How does a small protein grip a surface where greasy side chains sit among charged ones? Leucines and valines are best covered by something nonpolar, but nearby arginines, glutamates and backbone groups need polar partners if they are to give up their water. That is the problem posed by this site on a substrate-binding domain-containing protein from Bifidobacterium.

The target sequence: MRPNEPRYTPLEDPTNAEPRPRRPNERSYLSLVSADLNGRFATPALVGAENTLGAASHAVLLTNSRGDPKLERAHIDQLAARGVDGLLVLGGETDARPPVHPGTARDIPIVYTYAPSNDPKDCSVTCDNVAAGEAAINHLLDHGRRSIAVISGPEHYQATKDRILGANRTMQAAGLRFAVPTRYGNWHESWGRTAAGLILESGVQVNAIYCLNDMLARGAIDTILSCGLDVPGDIAVLGHDNWAVTATEGPVPITSFDNNLQEIGRRSARLLLDIIRGNPHHGTLTIGCSLVVRRSTVARR

The starting design, an 83-residue minibinder: GDDEYRVRVRVISLGGQPDARVLVIVSPDGDDDDFDNLVVAMYPVDDPDDVDPDEVRDAADEVADFFDVTLGPMDDDIERVEF

Computed backbone of the complex, before any changes:
């Protein structure tokens, strides 16, 4: 039997692993418009969305804008002209983006995934980077680390701003200040090495470094170990993203936050189906990040 | 028009087989990575090493029907990518 997308039913099970009944000659097309089909942020969200759509079939159509807004608009206009029932617009970062609504009068349901729309009337799903920054500092404080430094990527990223906001709030609530000024740079491992070196050379005793991603954390660990210090014994190190190669392959496995990208995709697709069924949603839903504790912050016995 | 669309296959995995997906990539002939005119069907697969060519053909045919394009021959190579 050829797979056909069944009629969308209200109140479907959110796990979406189950096959749905098929009706002859009925087809629903839902499209995923992605900035980068090969990106580490896009792929887990696309998988989560496809699971939710109940699409064990080829009815899920993808296009790749390569981050070009002209291509994105062209893809969306083409899909709209062909009669797709809804769109997920997937970005590569959590910075807010302009809406993509078609220039025609067509009113296609849209959910923005990971990169939220800056229009409050739109529906968006992303991760909660402020809560991640709060949880990062709480984790370090809970393990006795009170002299904390931060190594960050570029200052302009919304993820940077949000993680630092959460971290600052939590330090302030504990009556603490960061031991040194926050070090901003790129997202590469080499910057993590350089920034950790600057922290160690400062003469200020630091017993934890909150690195805003795992590449920075890996670089910081390299520098700490090269100076004859122990992680976590002398300095705890915490990262973000939880990409398996970076977080687990190396001398010290990295405590890191998982963005829960598959869940972000799942929730986006559920909201899209709900909007298609006539139930409007507005604003941005945030999905909590999950802390994965490893040896970089907690010694194993 | 009469231009034939190339069919390619990519399999993506998220650290385990339950999350593997087949991407059936339908693009104009000669446009290997040009997404300007590209549509991809995506569906789950139980074994990423055992992709059913009949399922690929069915997905490609559905894309072709939806966009009213003509398919050329399917490439023999399957690209496998793990994230």
């Amino acid at each position: 039997m050829r797979p056909n997308e069944p009629r969308y039913t209200p109140l479907e099970d959110p796990t979406n692993a189950e096959p749905r009944p098929r009706r002859p000659n009925e087809r629903s097309y839902l499209s995923l418009v992605s900035a980068d089909l090969n990106g580490r942020f896009a792929t887990p969200a696309l998988v989560g969305a496809e699971n939710t759509l109940g699409a064990a079939s080829h009815a899920v159509l993808l296009t790749n804008s390569r981050g070009d807004p002209k291509l994105e608009r062209a893809h969306i206009d083409q899909l709209a002209a062909r009669g797709v029932d809804g769109l997920l617009v997937l970005g590569g970062e959590t910075d807010a983006r302009p809406p993509v609504h078609p220039g025609t009068a067509r009113d296609i349901p849209i959910v923005y995934t990971y990169a939220p729309s800056n229009d409050p009337k739109d529906c968006s799903v992303t991760c909660d980077n402020v809560a991640a920054g709060e949880a990062a500092i709480n984790h370090l404080l809970d393990h006795g680390r009170r002299s904390i430094a931060v190594i960050s990527g570029p200052e302009h990223y919304q993820a940077t701003k949000d993680r630092i906001l959460g971290a600052n709030r939590t330090m302030q609530a504990a009556g603490l200040r960061f031991a040194v000024p926050t070090r901003y740079g790129n997202w590469h491992e080499s910057w993590g090495r350089t920034a950790a070196g600057l922290i160690l050379e400062s003469g200020v005793q630091v017993n934890a470094i909150y690195c805003l991603n795992d590449m920075l954390a890996r670089g910081a660990i390299d520098t700490i170990l090269s100076c004859g210090l122990d992680v976590p014994g002398d300095i705890a190190v915490l990262g973000h993203d939880n990409w398996a190669v970076t977080a687990t392959e190396g001398p010290v496995p990295i405590t890191s936050f998982d963005n829960n990208l598959q869940e972000i995709g799942r929730r986006s697709a559920r909201l899209l189906l709900d909007i298609i069924r006539g139930n409007p949603h507005h604003g941005t839903l945030t999905i909590g990040c999950s802390l994965v504790v490893r040896r970089s912050t907690v010694a194993r016995r | 028009g009469d231009d034939e669309y190339r069919v390619r296959v990519r399999v993506i995995s998220l650290g385990g087989q339950p999350d593997a997906r087949v991407l059936v990539i339908v693009s104009p002939d000669g446009d290997d990575d040009d997404f300007d005119n590209l549509v991809v069907a995506m569906y789950p697969v139980d074994d990423p090493d055992d992709v059913d060519p009949d399922e690929v053909r069915d997905a490609a045919d559905e894309v072709a029907d939806f966009f009213d394009v003509t398919l050329g021959p399917m490439d023999d190579d399957i690209e496998r990518v793990e994230f």

All structures and binding changes here are computed predictions, unconfirmed by measurement. Mutations are always in the binder, and each mutant is compared with the parent sequence, meaning the best design so far.

Is the mutant combining D36L, F66I and F83R worse at binding the target than the parent sequence?

Result: Yes, it is predicted to be worse. The binder's Phe83 lay against target Asn38, Gly39, Arg40 and Thr43, whereas Arg83 brings a positive charge close to that arginine. On the binder's helix, Ile66 retains target Tyr29 and Leu61 but leaves Val84, and Glu62 loses its salt bridge to target Arg27. Leu36 does settle against target Leu71, but lost aromatic packing and charge repulsion may outweigh that.

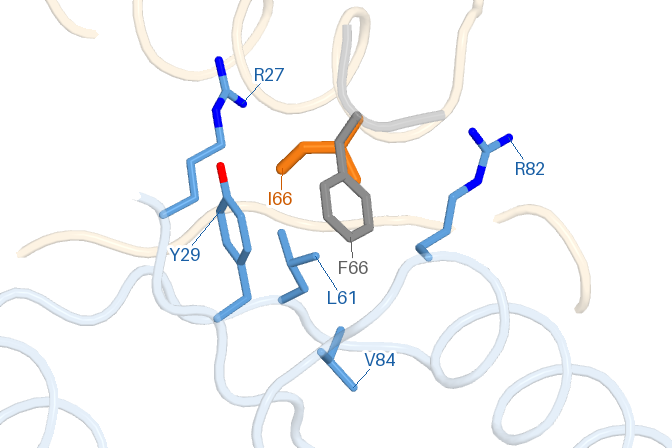
F66I beside target Tyr29, Leu61, Arg82 and Val84, with the old side chain gray, the new one orange and target residues blue. The close-ups each come from a single predicted structure, whose polar contacts are dashed; the text follows the consensus of the predictions, so the two can differ.

Would you keep or drop the mutant carrying D19E, A41I and F66Y?

Result: Either way; predicted binding hardly shifts, so the parent stays. The binder's Tyr66 preserves most of the phenylalanine's packing and hydrogen-bonds to the backbone of target Arg82. As the pose shifts, binder Gln17 replaces position 19 as the partner of target Gln262, while Ile41 only grazes target Val60, as alanine did.

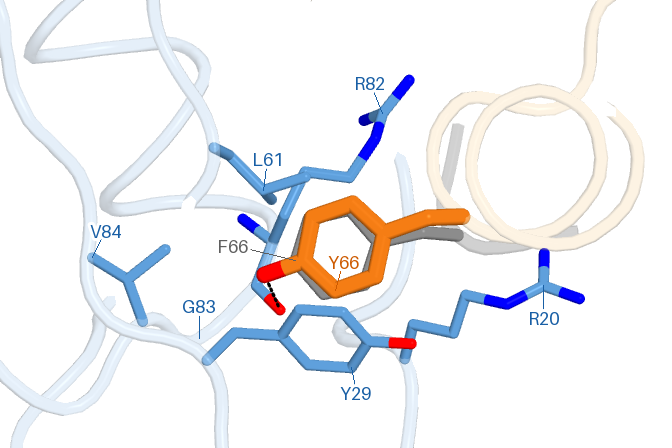
F66Y among target Tyr29, Leu61, Arg82 and Val84.

What verdict would you give V40A, E62D and F66P together?

Result: Unfavourable; predicted binding goes down. The binder's Ala40 keeps its backbone pairing with target Leu62, and Asp62 keeps the salt bridge to target Arg27 but loses Tyr29. Pro66 touches only Arg82 of the target patch that phenylalanine covered. Proline also tends to disrupt helices, making it a plausible, though unproven, culprit.

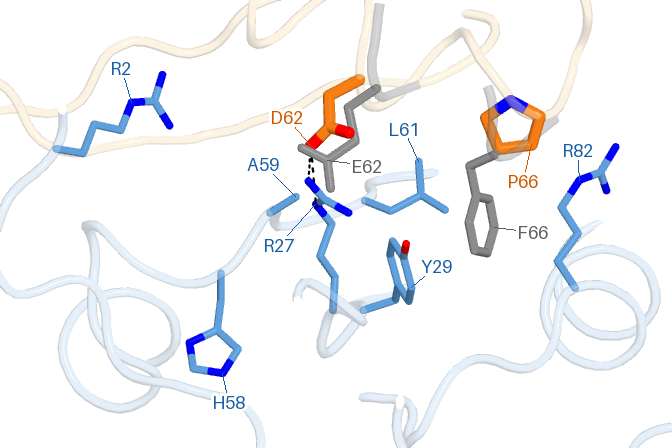
F66P and E62D near target Arg27, Tyr29, Leu61 and Arg82.

How does the D19I mutant bind compared with the parent sequence?

Result: It is predicted to bind more weakly. Asp19, in a binder loop, hydrogen-bonded to target Gln262, which an isoleucine side chain cannot do. The mutant cannot be placed reliably, so its contacts offer no explanation. Since the Glu19 mutant lost the same bond without harm, this loop may simply prefer a polar residue.

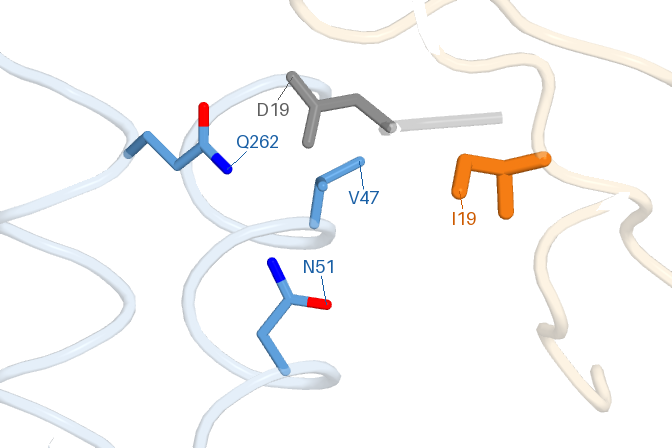
D19I laid onto the parent's pose, near target Val47, Asn51 and Gln262.

Does pairing R21H with V39K make binding worse?

Result: No, predicted binding is better, and this becomes the parent sequence. On the binder's second strand, Arg21 formed a salt bridge with target Glu50. His21 instead rests against that glutamate and hydrogen-bonds to it, while retaining target Val47 and Asn51. In a binder loop, Lys39 gives up valine's packing with target Leu61. The compact ring may fit the target helix more snugly, but the pose shifts too, and neither mutation is tested alone.

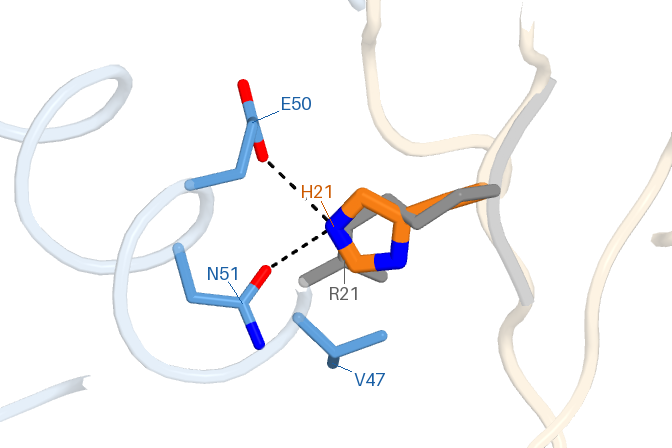
R21H against target Val47, Glu50 and Asn51.

Would you keep I12F or drop it?

Result: Drop it; predicted binding suffers. Ile12, on the binder's first strand, touched target Thr43, and phenylalanine extends to Val47 as well. However, binder His21 loses its hold on target Glu50, and binder Gln17 its bond to target Gln262. The larger ring may be pushing useful neighbours out of place.

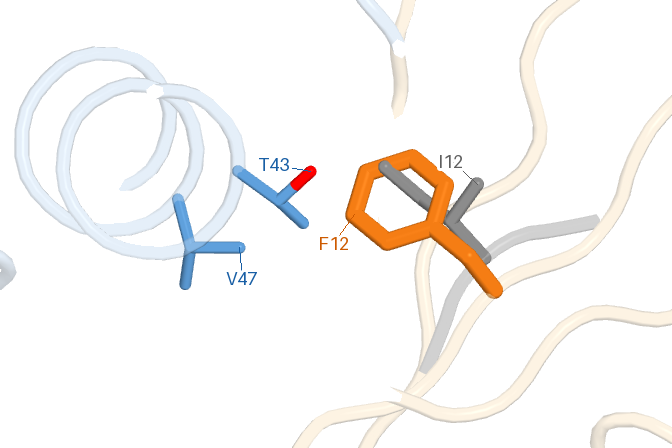
I12F next to target Thr43 and Val47.

What is your verdict on combining V40F, A41Y and M42S?

Result: Strongly unfavourable; predicted binding falls sharply. In the parent, this third strand pairs with a target strand, Val40 bonding backbone to backbone with target Leu62, and Met42 with target Val60. The methionine also covers target Leu46, Val47, Glu50 and Leu62. No dependable pose emerges for the mutant, so crowding by the rings and loss of methionine's nonpolar reach remain guesses.

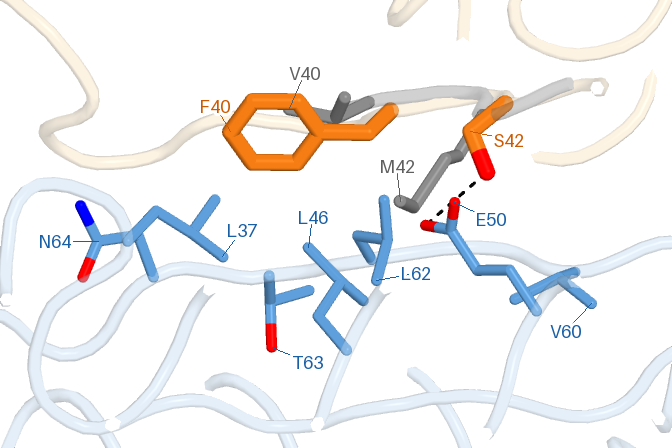
V40F and M42S with target Leu46, Glu50, Val60 and Leu62.

How does a mutant with R10H and F67H compare with the parent sequence?

Result: It is expected to bind far more weakly. The binder's Arg10 hydrogen-bonded to target Asn38, and its Phe67 nestled against target Gln78 and Leu79. Histidine is shorter than arginine and more polar than phenylalanine, so either swap could hurt, but the mutant's placement is too uncertain to say.

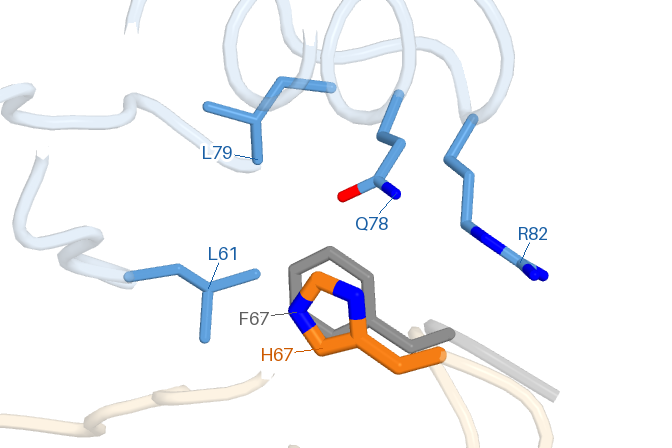
F67H near target Leu61, Gln78, Leu79 and Arg82.

Is the mutant with D36E and L38Y a worse binder than its parent?

Result: No, it is predicted to be about equivalent, and the parent stays. In this binder loop, Glu36 loses aspartate's salt bridge to target Arg66 and its contact with Leu71. Tyr38 lies against target Asn64 and Arg66 and hydrogen-bonds to the latter, where leucine made only glancing contacts. The gains and losses may cancel.

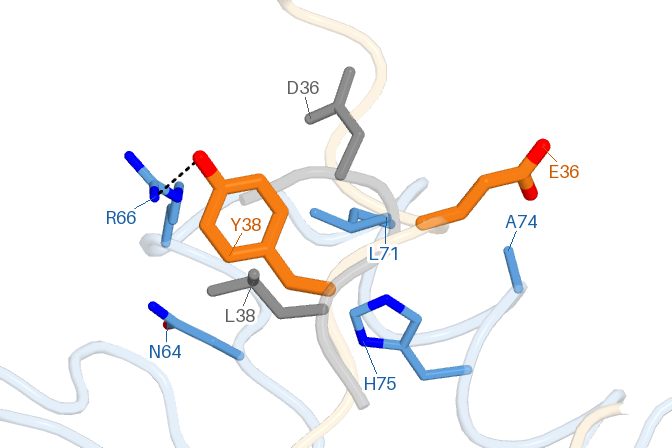
L38Y and D36E beside target Asn64, Arg66, Leu71 and His75.

Should A41R be kept or dropped?

Result: Keep it; predicted binding improves, giving a new parent sequence. Ala41, on the binder's third strand, scarcely reached the target. Arginine lies along target Ala59 and Leu61, and in the shifted pose binder Leu23 meets target Leu62. The added packing seems to outweigh having a like charge near target Arg27, a reminder that arginine has a substantial nonpolar stem.

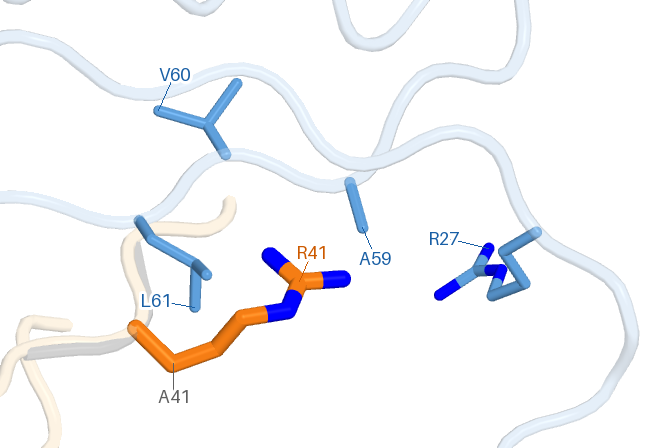
A41R near target Arg27, Ala59 and Leu61, with the old binder laid onto the new pose.

What verdict does L23I with E82F deserve?

Result: Very unfavourable; computed binding drops steeply. On the binder's second strand, Ile23 loses leucine's contact with target Leu62, and binder Arg41 comes off target Leu61. Position 82, on the binder's fourth strand, has no consistent target contact before or after. Isoleucine branches closer to the backbone and may fit poorly, but the contacts don't fully explain so large a loss.

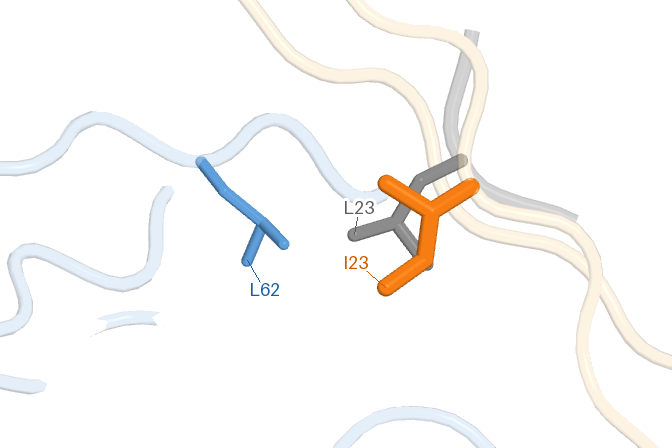
L23I beside target Leu62.

How does the mutant carrying V40I, D61Q and D77W bind relative to its parent?

Result: It is predicted to bind more tightly, and all three mutations carry forward. On the binder's fourth strand, Trp77 rests on target Thr9 and Pro10, where aspartate had no lasting contact. Ile40 preserves valine's backbone pairing and packing with target Leu62, and binder position 61 stays uninvolved. The binder's loop also engages, Asn37 pairing with the backbone of target Asn64 and Leu38 touching target His75 and Gln78. Tryptophan against proline is a familiar favourable pairing, but the credit belongs to the set.

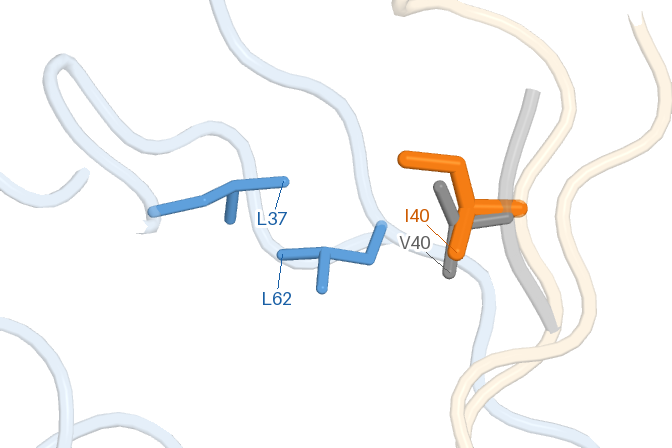
V40I with target Leu37 and Leu62.

Is binding worse with R10M and P53K?

Result: Yes, the prediction is worse. The binder's Met10 cannot reproduce arginine's hydrogen bond to target Asn38, and in its helix Lys53 loses proline's contact with target Glu12. The loop contacts of binder Asn37 and Leu38 also disappear. Either mutation could be responsible.

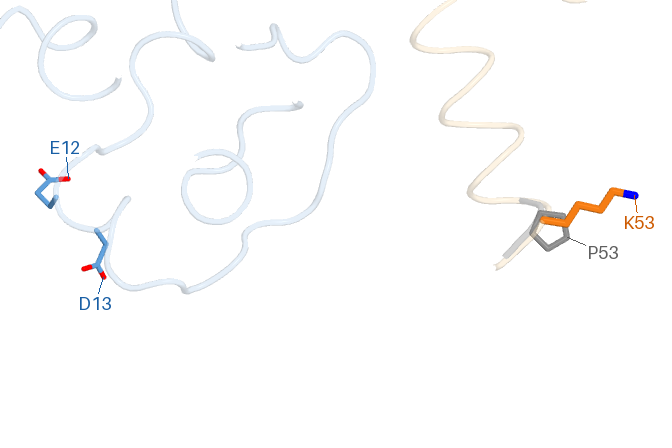
P53K near target Glu12 and Asp13.

Would you keep or drop P44Y?

Result: Either way; modelled binding is about the same, and the parent stays. Like proline, tyrosine at this spot on the binder's third strand only brushes target Glu50 and Asn51. Binder Phe67 gains packing while Asn37 and Leu38 lose contacts, perhaps an even trade.

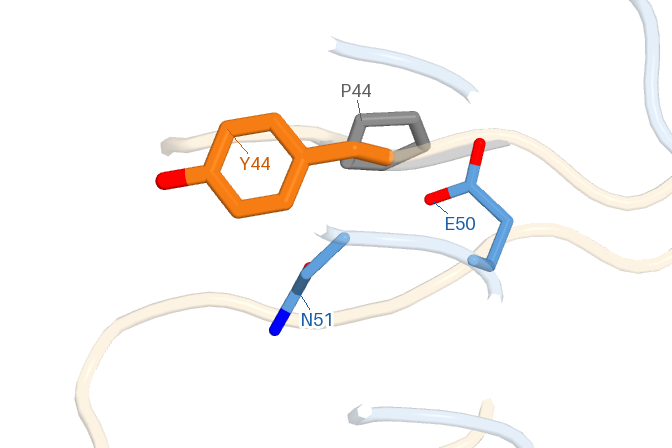
P44Y beside target Glu50 and Asn51.

What verdict would you give P44K?

Result: Neutral; predicted binding is essentially flat, so proline remains. Lysine could in principle form a salt bridge with target Glu50, but it too merely skims that residue and Asn51. This binder position appears too peripheral to matter much.

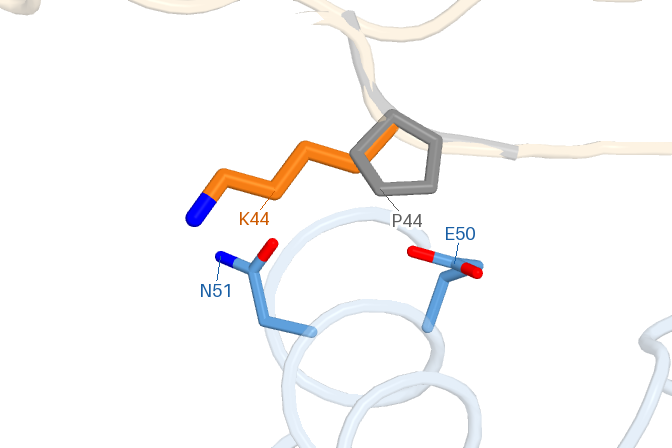
P44K beside target Glu50 and Asn51.

How does the D76A mutant bind compared with the parent sequence?

Result: It is predicted to bind much as the parent does, and is not carried forward. This binder loop residue pairs backbone to backbone with target Leu11 whether it is aspartate or alanine, which probably explains the indifference.

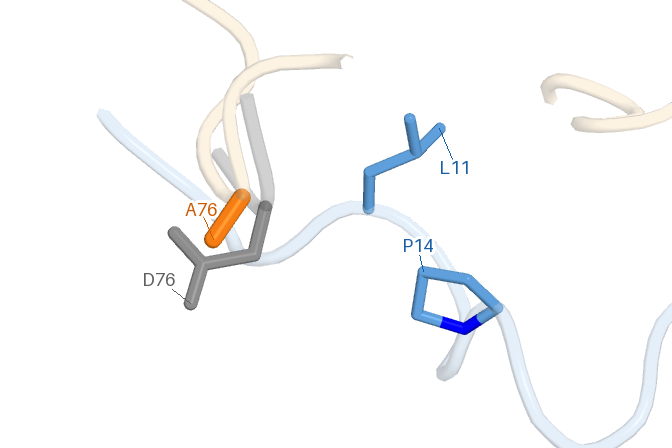
D76A near target Leu11 and Pro14.

Is the mutant with E62K and E79Y worse at binding than the parent sequence?

Result: Yes, it is predicted to be far worse. The binder's Glu62 formed salt bridges with target Arg23 and Arg27, while its Glu79 lay against target Pro6 and Tyr8 and hydrogen-bonded to the tyrosine. Neither replacement holds a stable contact, and the pose moves. Reversing a charge that faces arginines is a likely cause, though it cannot be separated from the loss at position 79.

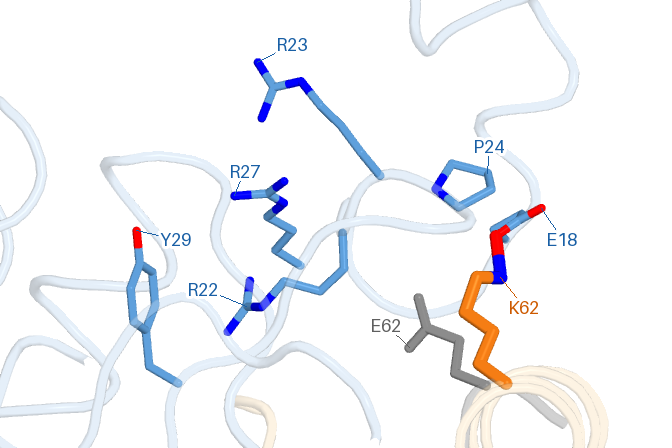
E62K near target Arg22, Arg23, Arg27 and Tyr29.

The best design overall carries R21H, V39K, V40I, A41R, D61Q and D77W. It is predicted to bind far better than the start, and its interface is modelled with confidence.

Its sequence: GDDEYRVRVRVISLGGQPDAHVLVIVSPDGDDDDFDNLKIRMYPVDDPDDVDPDEVRDAAQEVADFFDVTLGPMDDWIERVEF

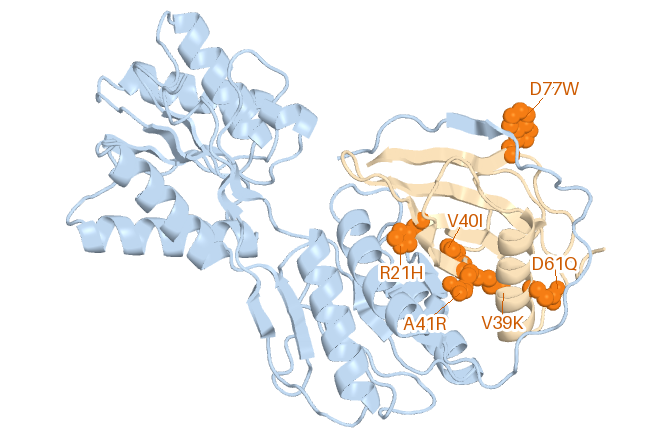
The whole final complex, with the target pale blue, the binder pale orange and side chains that differ from the start as orange spheres.

So what does this target want? The predictions favour backbone pairing surrounded by well-fitted nonpolar side chains. Binder Ile40 and Met42 pair with target Leu62 and Val60, supported by leucine at binder position 23 and a long side chain at 41. Another binder stretch, from 76 to 82, pairs with the target's N-terminal segment, with Trp77 covering target Thr9 and Pro10.

Around these, the favoured design places aromatic rings at binder positions 66, 67 and 83, and hydrogen-bonding side chains at 10, 21 and 79, facing target Asn38, Glu50 and Tyr8 respectively. Its helix is acidic where the target is basic, with binder Asp54, Asp58, Glu62 and Asp65 meeting the cluster of target Arg20, Arg22, Arg23 and Arg27. Binder positions 44 and 76 tolerate the substitutions tried.

The predictions argue directly against a bulky ring at binder position 12 and a greasy isoleucine at 19. Less certainly, because these mutations came in groups, they also discourage a positive charge at 62, giving up the aromatic ring at 66 or 83, histidine at 67, replacing Arg10 or Leu23, and adding rings to the third strand while shrinking Met42.